Student: How does a binder hold a surface that is mostly glutamine, asparagine and charge on one side, yet has a small greasy patch on the other? Polar side chains want partners, while the patch wants to be covered. The target is a cache domain-containing protein from Campylobacter hyointestinalis, and the binder is a nanobody.
Target sequence: MQEWLENKKTSLKFISLLVSNFDHTKEQNTIQDILIRSQQIANFSSTYVGYENNTMLSSRLFQSPKDYAPTQRPWYINTVLQNGIYITKPYLDVGLKIQVISICQSIKRENELQGVICGVISFESIKK
Starting nanobody: EVQLVESGGGLVQPGGSLRLSCAASGRTFSIYKMGWFRQAPGQEREFVALIAWSSGITDYSDSAKGRFTISRDNAKNTVYLQMNSLKPEDTGVYFCAAKTNRDPNKYYWGQGTQVTVSS

The predicted pose of the binder on its target:
Amino acid sequence: MQEWLENKKTSLKFISLLVSNFDHTKEQNTIQDILIRSQQIANFSSTYVGYENNTMLSSRLFQSPKDYAPTQRPWYINTVLQNGIYITKPYLDVGLKIQVISICQSIKRENELQGVICGVISFESIKK
Amino acid sequence: EVQLVESGGGLVQPGGSLRLSCAASGRTFSIYKMGWFRQAPGQEREFVALIAWSSGITDYSDSAKGRFTISRDNAKNTVYLQMNSLKPEDTGVYFCAAKTNRDPNKYYWGQGTQVTVSS
């Protein structure tokens, strides 16, 4: 279990660095592709990113509530306050109807915060 | 600005196949991914498959992997879902969805097409 979690954290750090190279106002297609591929390669249930301008991108077809603001969500705020990986408390994933956690990392470019990226992990994948 | 029309649903026996189509019209140049959701009676919509519009990268739910194939025809602005080895639990209304770069937090939805898998 601990080694498995460390592999997820390492994967998320690499994904954050890769995504940080792209402009989230102009290159959303490329960021989308990275989110999809990283979900598949790192075996997350989904990957998602919220940016400082409140743009939300996801590897899955995520339908956010009207006026959803990533920068006001606990997962974003707590990740920005952490120095490193933030792990959420278990929550019920709307689409999967099962308990999940998210692991989250800030996206920085030249020490400027751009957003927060997260990978979703189901308790079923944890048990294996 | 984008309109989606599903077709191809129907009644099929277990083990059978269906091919769903979703034709997009309007400002289709702004679409950057499309996909399929399904909804059984009394259930919430669940993700089935997606395709990234420019790159063609695909992804599937666990229940769809190995049985369903999403594809696109750029000339027709149409996305397809080939569904093989159908099971009764695949029964539901299948909705096409699209996400555009003009409204990054908004999805466009079709009206849905019914798929019924029953002996």

Tutor: In this document, effects on binding and the structures themselves are inferred by computation, not observed. Residues are numbered sequentially along each chain. In the starting model, the target offers a polar helix (Gln32, Asp33, Arg37, Gln39, Gln40), a greasy patch (Ile36, Leu61, Phe62) and a strand with exposed backbone (Asn54 to Leu57). The binder's Asp59 pairs with the target's Arg60, its Leu50 covers Ile36 and Leu61, and its Tyr107 lies on Leu61 and Phe62. This is the first parent sequence.

Student: Take a mutant with I57L in CDR2 and K99F and Y107K in CDR3. How does it do?

Tutor: It ranks lower than the parent sequence, which stays as it is. Before the change, the binder's Ile57 packs against the target's Asp33, Ile36 and Arg37, and Tyr107 covers Leu61 and Phe62 while bonding to the backbone of Phe62. Lys99 only grazes Met56. The model gives no reliable placement for the mutant, so its new contacts can't be described. Y107K puts a charge where an aromatic ring covered a greasy patch, which may hurt, but the three mutations aren't separated.

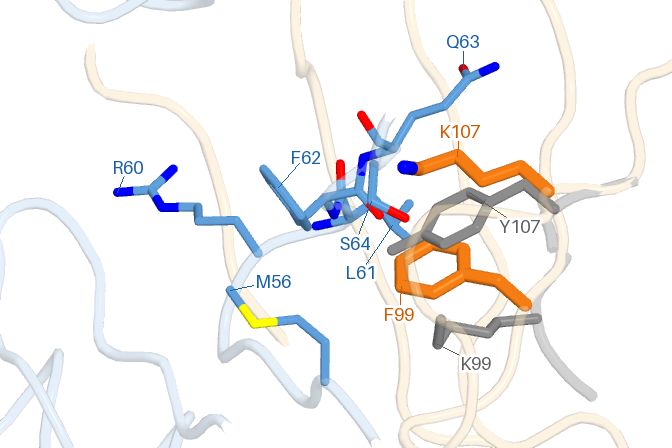
Close-up of Y107K and K99F laid onto the earlier design's pose, with the old side chains gray, the new ones orange and the target's residues, including Leu61 and Phe62, blue. Each close-up shows one of several predicted models, with close polar atoms joined by dashes; the text counts only contacts that most of the models share.

Student: From the same parent sequence, what about S54R and T58I in CDR2 together with Y107H in CDR3?

Tutor: Computed binding goes up, and all three mutations enter the parent sequence. Arg54 now lies against the target's Asn29, which Ser54 hardly reached. His107 keeps the contact with Leu61 and Phe62, adds Gln63, and bonds to the backbone of Leu61 and Phe62. Position 58 uses its own backbone to bond to Gln40, before and after. Elsewhere, the binder's Lys99 gains a bond to the backbone of Phe62, while Phe47 loses its packing on Arg60. Histidine is both aromatic and polar, which plausibly suits this mixed spot, though the trio can't yet be divided.

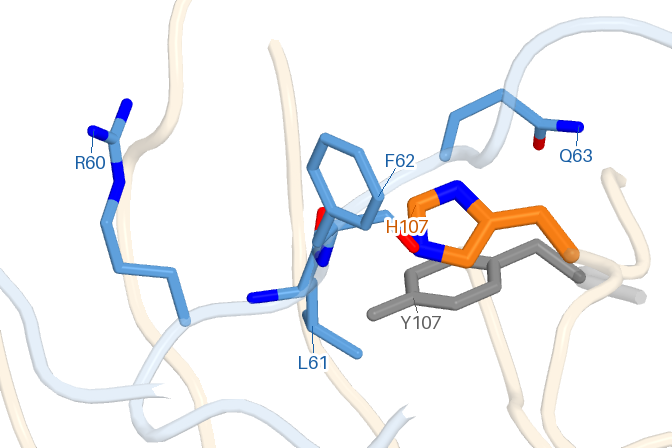
Close-up of Y107H beside the target's Arg60, Leu61, Phe62 and Gln63.

Student: Next is G35S, a single mutation in CDR1.

Tutor: This mutant scores far below the parent sequence, so Gly35 stays. Glycine here has only a marginal contact with the target's Leu61, so little direct contact is at stake. With serine, the model no longer settles on a dependable complex. The likely reason is size: even a small side chain may be too much here.

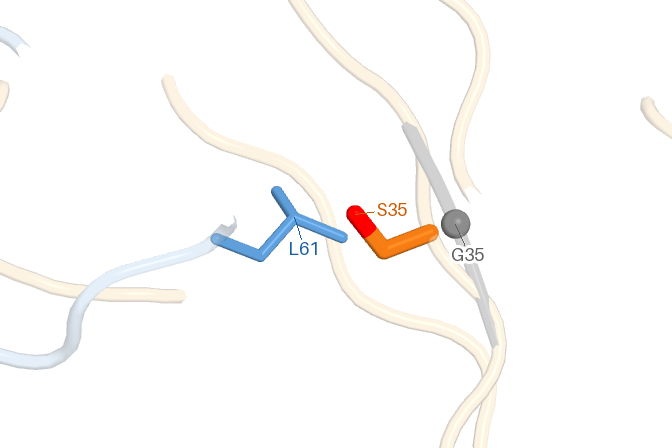
Close-up of G35S laid onto the earlier design's pose, near the target's Leu61.

Student: And N105E, in CDR3?

Tutor: The modelled interaction gets much weaker, and the parent sequence is unchanged. Asn105's side chain bonds to the backbone of the target's Asn54 and Met56, on the exposed strand. With Glu105, no trustworthy contacts can be read from the model. The mutation swaps a neutral amide for a negatively charged group, and losing that amide probably costs the strand its partner.

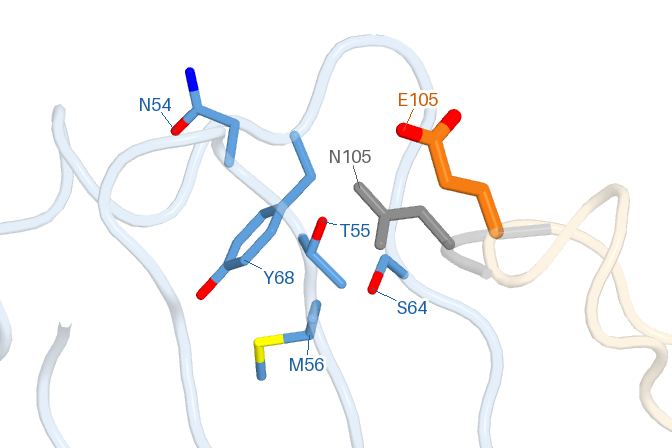
Close-up of N105E, with the target's Asn54, Thr55, Met56, Ser64 and Tyr68 drawn.

Student: Position 58 in CDR2 now holds isoleucine. What does I58T do, with Arg54 and His107 kept?

Tutor: It is superior by the score, so Thr58 returns to the parent sequence beside Arg54 and His107. The listed contact is identical: the binder's backbone at 58 bonds to the target's Gln40 with either residue. The contacts therefore don't explain the gain. One inference is that a greasy isoleucine gains nothing in polar surroundings. It also follows that T58I was not what helped the earlier trio.

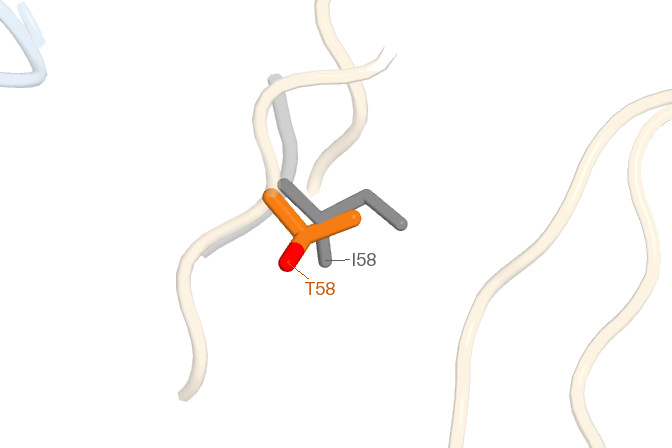
Close-up of I58T, where no target residue is close enough to be drawn.

Student: Now a triple mutant: K33Q in CDR1, with K99I and N105I in CDR3.

Tutor: It ranks far lower, and none of the three is kept. In the parent sequence, Lys33 packs on the target's Gln32 and Leu61 and bonds to the backbone of Ser58 and Arg60. Lys99 packs on Leu61 and bonds to the backbone of Phe62, and Asn105 bonds to the backbone of Met56. The mutant has no dependable modelled arrangement. Isoleucine can't make side-chain hydrogen bonds, so two polar links are presumably lost, but the blame can't be shared out among the three.

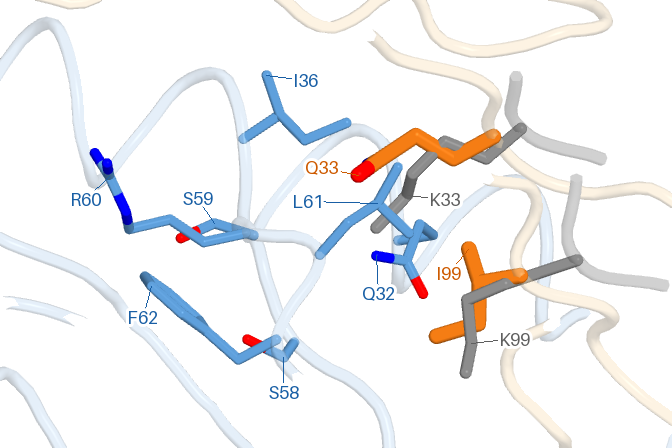
Close-up of K33Q and K99I, with target residues including Gln32, Leu61 and Phe62 drawn.

Student: How about H107S, alone in CDR3?

Tutor: Computed binding is essentially level, and the parent sequence keeps His107. The histidine packs on the target's Leu61, Phe62 and Gln63, whereas Ser107 just brushes Phe62 and Gln63. The binder's Leu50 also loses its packing on Leu61. So contact is lost without a matching change in score, which suggests that the packing at 107 counts for little by itself.

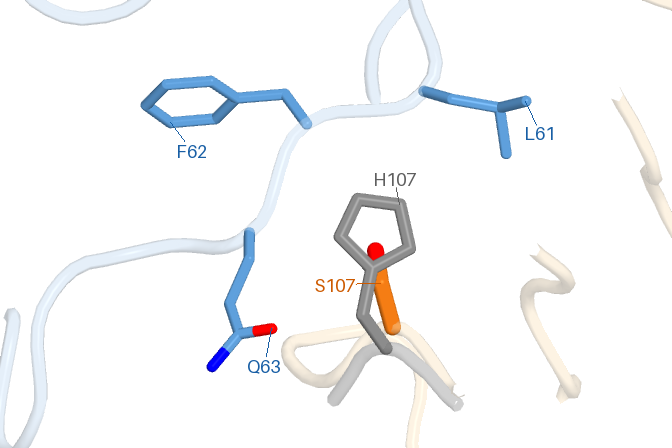
Close-up of H107S beside the target's Leu61, Phe62 and Gln63.

Student: Then W53P and T58F in CDR2, plus T100Q in CDR3?

Tutor: The mutant is inferior by a wide margin, and the parent sequence stands. Neither Trp53 nor Thr100 has a steady contact with the target, and Thr58 has only its backbone bond to Gln40. The model can't place the mutant with confidence, so the contacts don't say which mutation does the damage. Proline stiffens a loop and phenylalanine adds bulk, so either could contribute.

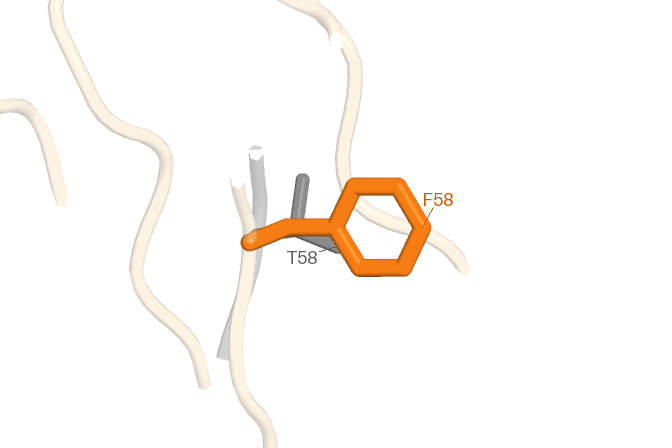
Close-up of T58F, where no target residue is close enough to be drawn.

Student: What about K33V in CDR1 with N101R and H107Y in CDR3?

Tutor: This one scores below the parent sequence, so all three are dropped. Val33 keeps the packing on the target's Gln32 and Leu61 but gives up lysine's bonds to the backbone of Ser58 and Arg60. Arg101 packs on Gln28, which Asn101 barely met. Tyr107 holds the same packing as histidine and adds a bond to the backbone of Phe62, while the binder's Lys99 loses its own bond there. Trp109 also loses its bond to Gln63. Gains and losses are mixed, and the culprit is not isolated.

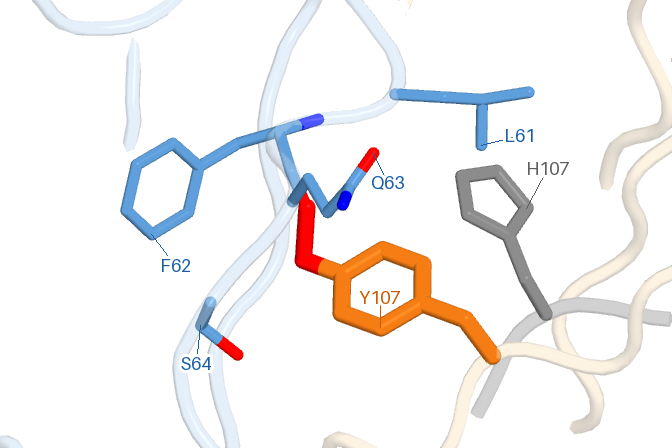
Close-up of H107Y beside the target's Leu61, Phe62, Gln63 and Ser64.

Student: D59Y is a single mutation in CDR2. What happens?

Tutor: Computed binding goes down sharply, and Asp59 stays. In the parent sequence it forms a salt bridge with the target's Arg60 and hydrogen bonds to Gln39 and Gln40. For Tyr59, no contact can be assigned reliably. Tyrosine is bulky and uncharged, so the probable cost is the negative charge that answers Arg60.

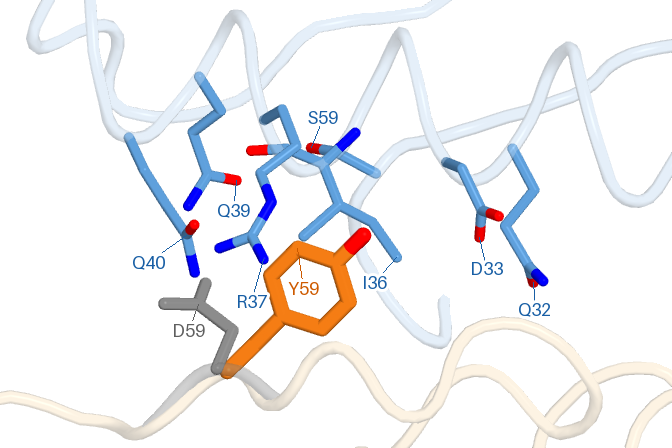
Close-up of D59Y laid onto the earlier design's pose, with target residues including Asp33, Arg37, Gln39 and Gln40 drawn.

Student: And H107Y by itself, in the same parent sequence?

Tutor: It ranks far below the parent sequence, which keeps histidine. Tyr107 still packs on the target's Leu61, Phe62 and Gln63, and it bonds to the backbone of Leu61 and Phe62. The one listed loss is the binder's Lys99 bond to the backbone of Phe62. That seems small for so large a drop, so the contacts explain it only in part. Tyrosine's extra size is a possible cause, since histidine and serine are both smaller and score alike.

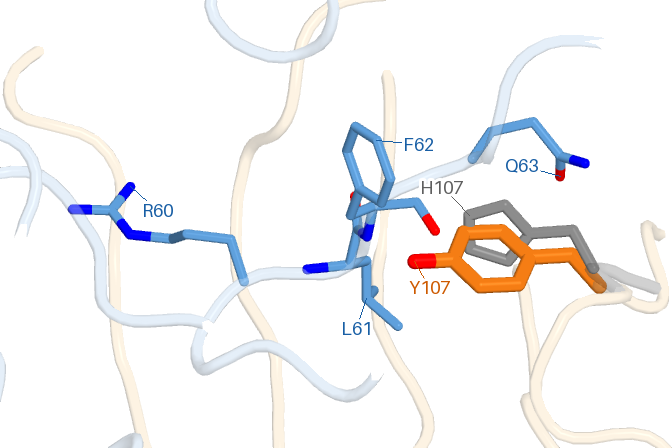
Close-up of H107Y beside the target's Arg60, Leu61, Phe62 and Gln63.

Student: Suppose His107 stays, and the mutant carries F29S and K33V in CDR1 with N101R in CDR3.

Tutor: The modelled interaction gets stronger, and all three mutations join the parent sequence. Val33 again packs on the target's Gln32 and Leu61 without lysine's backbone bonds, and Arg101 packs on Gln28. Position 29 has no steady contact either way. The binder's Tyr32 now packs on Asn29, Leu50 on Ile36, and Tyr60's backbone bonds to Arg60. In exchange, Glu44 loses its salt bridge with Lys97, Lys99 its bond to the backbone of Phe62, and Tyr32 its backbone bond to Gln32. Valine may suit greasy Leu61 better than a charged lysine does, but the credit belongs to the group.

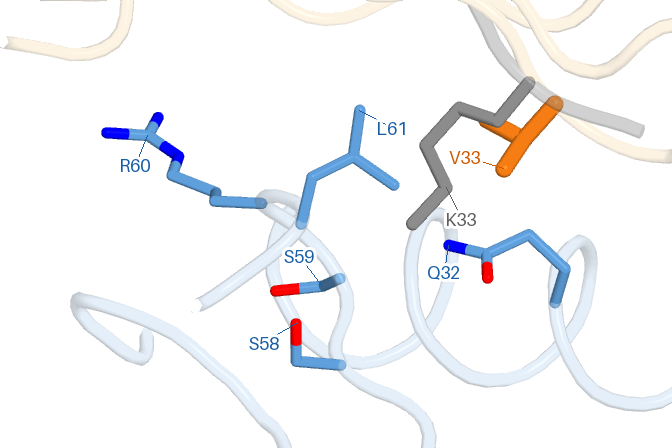
Close-up of K33V, with the target's Gln32, Ser58, Ser59, Arg60 and Leu61 drawn.

Student: With those in place, what does L50V in CDR2 do?

Tutor: It scores above the parent sequence, so Val50 is carried forward. Leu50 packs on the target's Ile36, Arg60 and Leu61, while Val50 keeps only Leu61. Elsewhere, the binder's Glu44 gains packing on Lys97. The smaller residue touches less yet ranks higher, so its own contacts don't account for the gain. Perhaps the shorter side chain simply fits better.

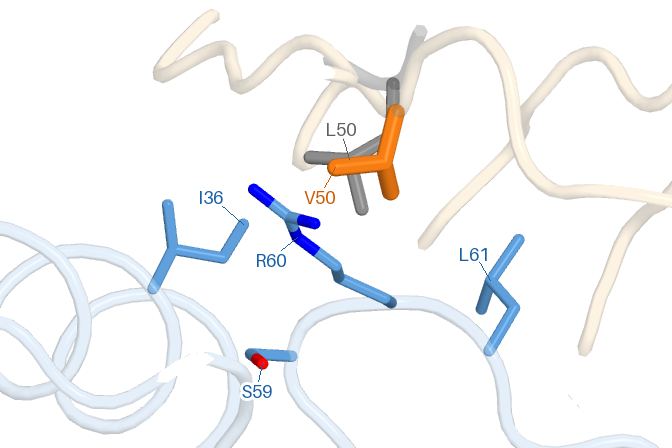
Close-up of L50V beside the target's Ile36, Ser59, Arg60 and Leu61.

Student: Now V33G, back in CDR1?

Tutor: This mutant is far inferior by the score, and Val33 remains. Valine packs on the target's Gln32 and Leu61, but Gly33 barely meets Leu61. The whole modelled pose shifts, and the binder's Glu44 loses its packing on Lys97 and Lys99 its bond to the backbone of Met56. Glycine has no side chain to cover the greasy spot, which is the likely reason.

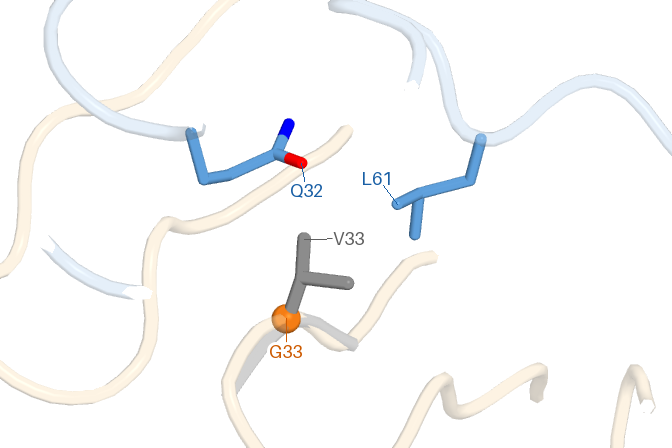
Close-up of V33G beside the target's Gln32 and Leu61.

Student: What about R54H in CDR2?

Tutor: The score hardly moves, and the parent sequence keeps Arg54. Arginine packs on the target's Asn29, whereas His54 scarcely reaches it. The binder's His107 also loses its bond to the backbone of Phe62. Since these losses leave the score level, the arginine contact looks helpful at most, not essential.

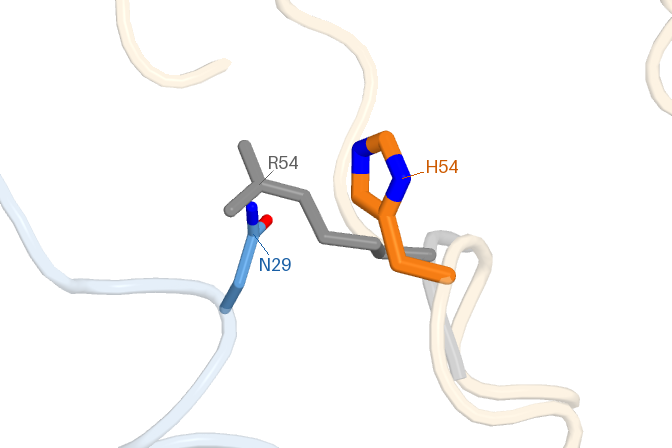
Close-up of R54H beside the target's Asn29.

Student: Then three asparagines in CDR2: A52N, S55N and D59N.

Tutor: Computed binding falls steeply, and the parent sequence is kept. Ala52 lies lightly against the target's Gln32, Asp33 and Ile36, Ser55 bonds to Asp33, and Asp59 holds Arg60, Gln39 and Gln40. The mutant has no reliable pose. D59N removes the negative charge that faces Arg60, which fits the drop seen with D59Y, but the other two mutations may also contribute.

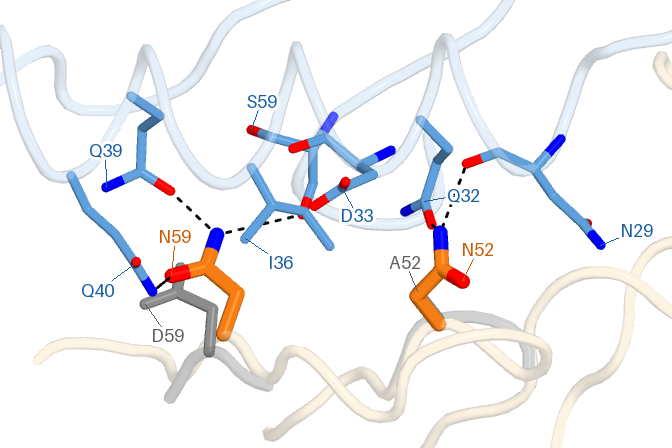
Close-up of D59N and A52N, with target residues including Gln32, Asp33, Gln39 and Gln40 drawn.

Student: And Y32F in CDR1 with S55Q and T58N in CDR2?

Tutor: It ranks much lower, so nothing changes in the parent sequence. Tyr32 packs on the target's Gln28, Asn29, Gln32 and Leu57, Ser55 bonds to Asp33, and the backbone at 58 bonds to Gln40. None of these can be traced with confidence in the mutant. Phenylalanine keeps the ring and loses only the hydroxyl, but this trio can't show whether that matters.

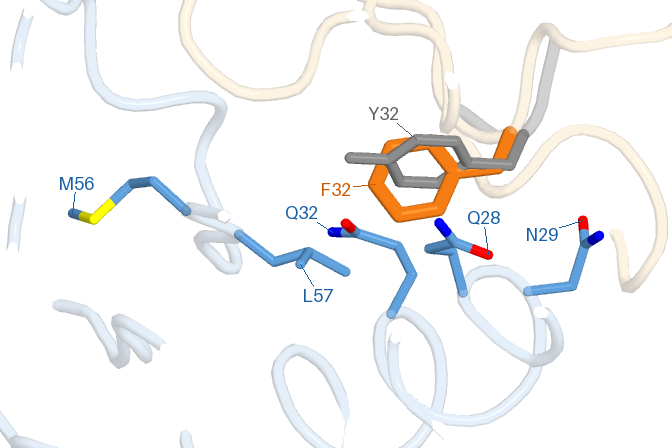
Close-up of Y32F laid onto the earlier design's pose, with the target's Gln28, Asn29, Gln32, Met56 and Leu57 drawn.

Student: Y32K, then, on its own?

Tutor: The modelled interaction becomes far weaker, and Tyr32 stays. The parent sequence has the ring lying across the target's Gln28, Asn29, Gln32 and Leu57, and no dependable contacts replace it with lysine. A flexible, charged chain is probably a poor substitute for a broad aromatic one.

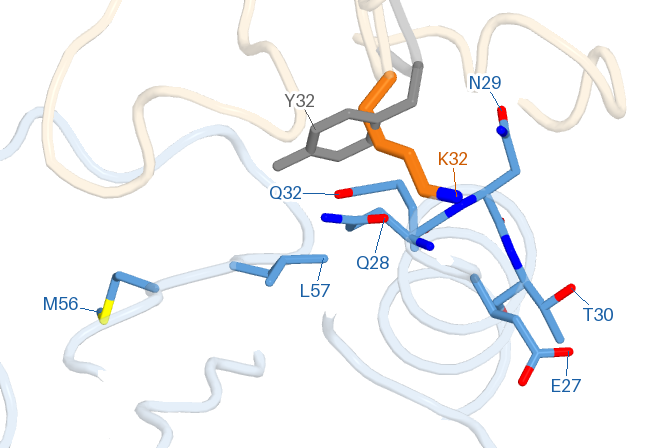
Close-up of Y32K laid onto the earlier design's pose, with target residues including Gln28, Asn29, Gln32 and Leu57 drawn.

Student: Which sequence is the overall best, then?

Tutor: It is the parent sequence that holds after L50V. Relative to the start it carries F29S, K33V, L50V, S54R, N101R and Y107H, and its computed binding is far higher.
Final nanobody: EVQLVESGGGLVQPGGSLRLSCAASGRTSSIYVMGWFRQAPGQEREFVAVIAWRSGITDYSDSAKGRFTISRDNAKNTVYLQMNSLKPEDTGVYFCAAKTRRDPNKHYWGQGTQVTVSS

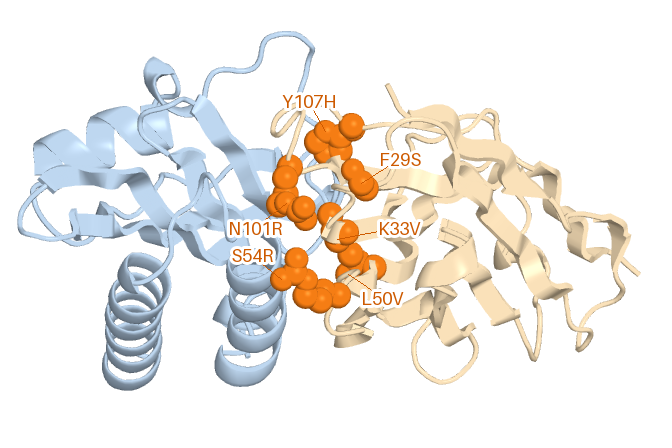
The whole final complex, with the target pale blue, the binder pale orange and the side chains that differ from the start shown as orange spheres.

Student: So what does this target want from a binder?

Tutor: The predictions favor an aromatic Tyr32 across the target's polar helix and Leu57, and a compact greasy residue at 33, where glycine fails. They favor Asp59 to answer Arg60 and Asn105 to hold the strand's backbone. Gly35 should stay bare. At 50, valine outranks leucine, and at 58, threonine outranks isoleucine.

Position 107 takes histidine or serine about equally, but tyrosine is best avoided, even though it makes good contacts on paper. Position 54 is forgiving: arginine and histidine score alike. Arg101 and Ser29 arrive only in company, so their own value is open. Ile57, Ser55 and Lys99 make sensible contacts, but they are changed only alongside other residues, so keeping them is prudent, not proven. The broader lesson is to match charge with charge, cover the greasy patch with modest side chains, and not to count contacts as if each were worth the same.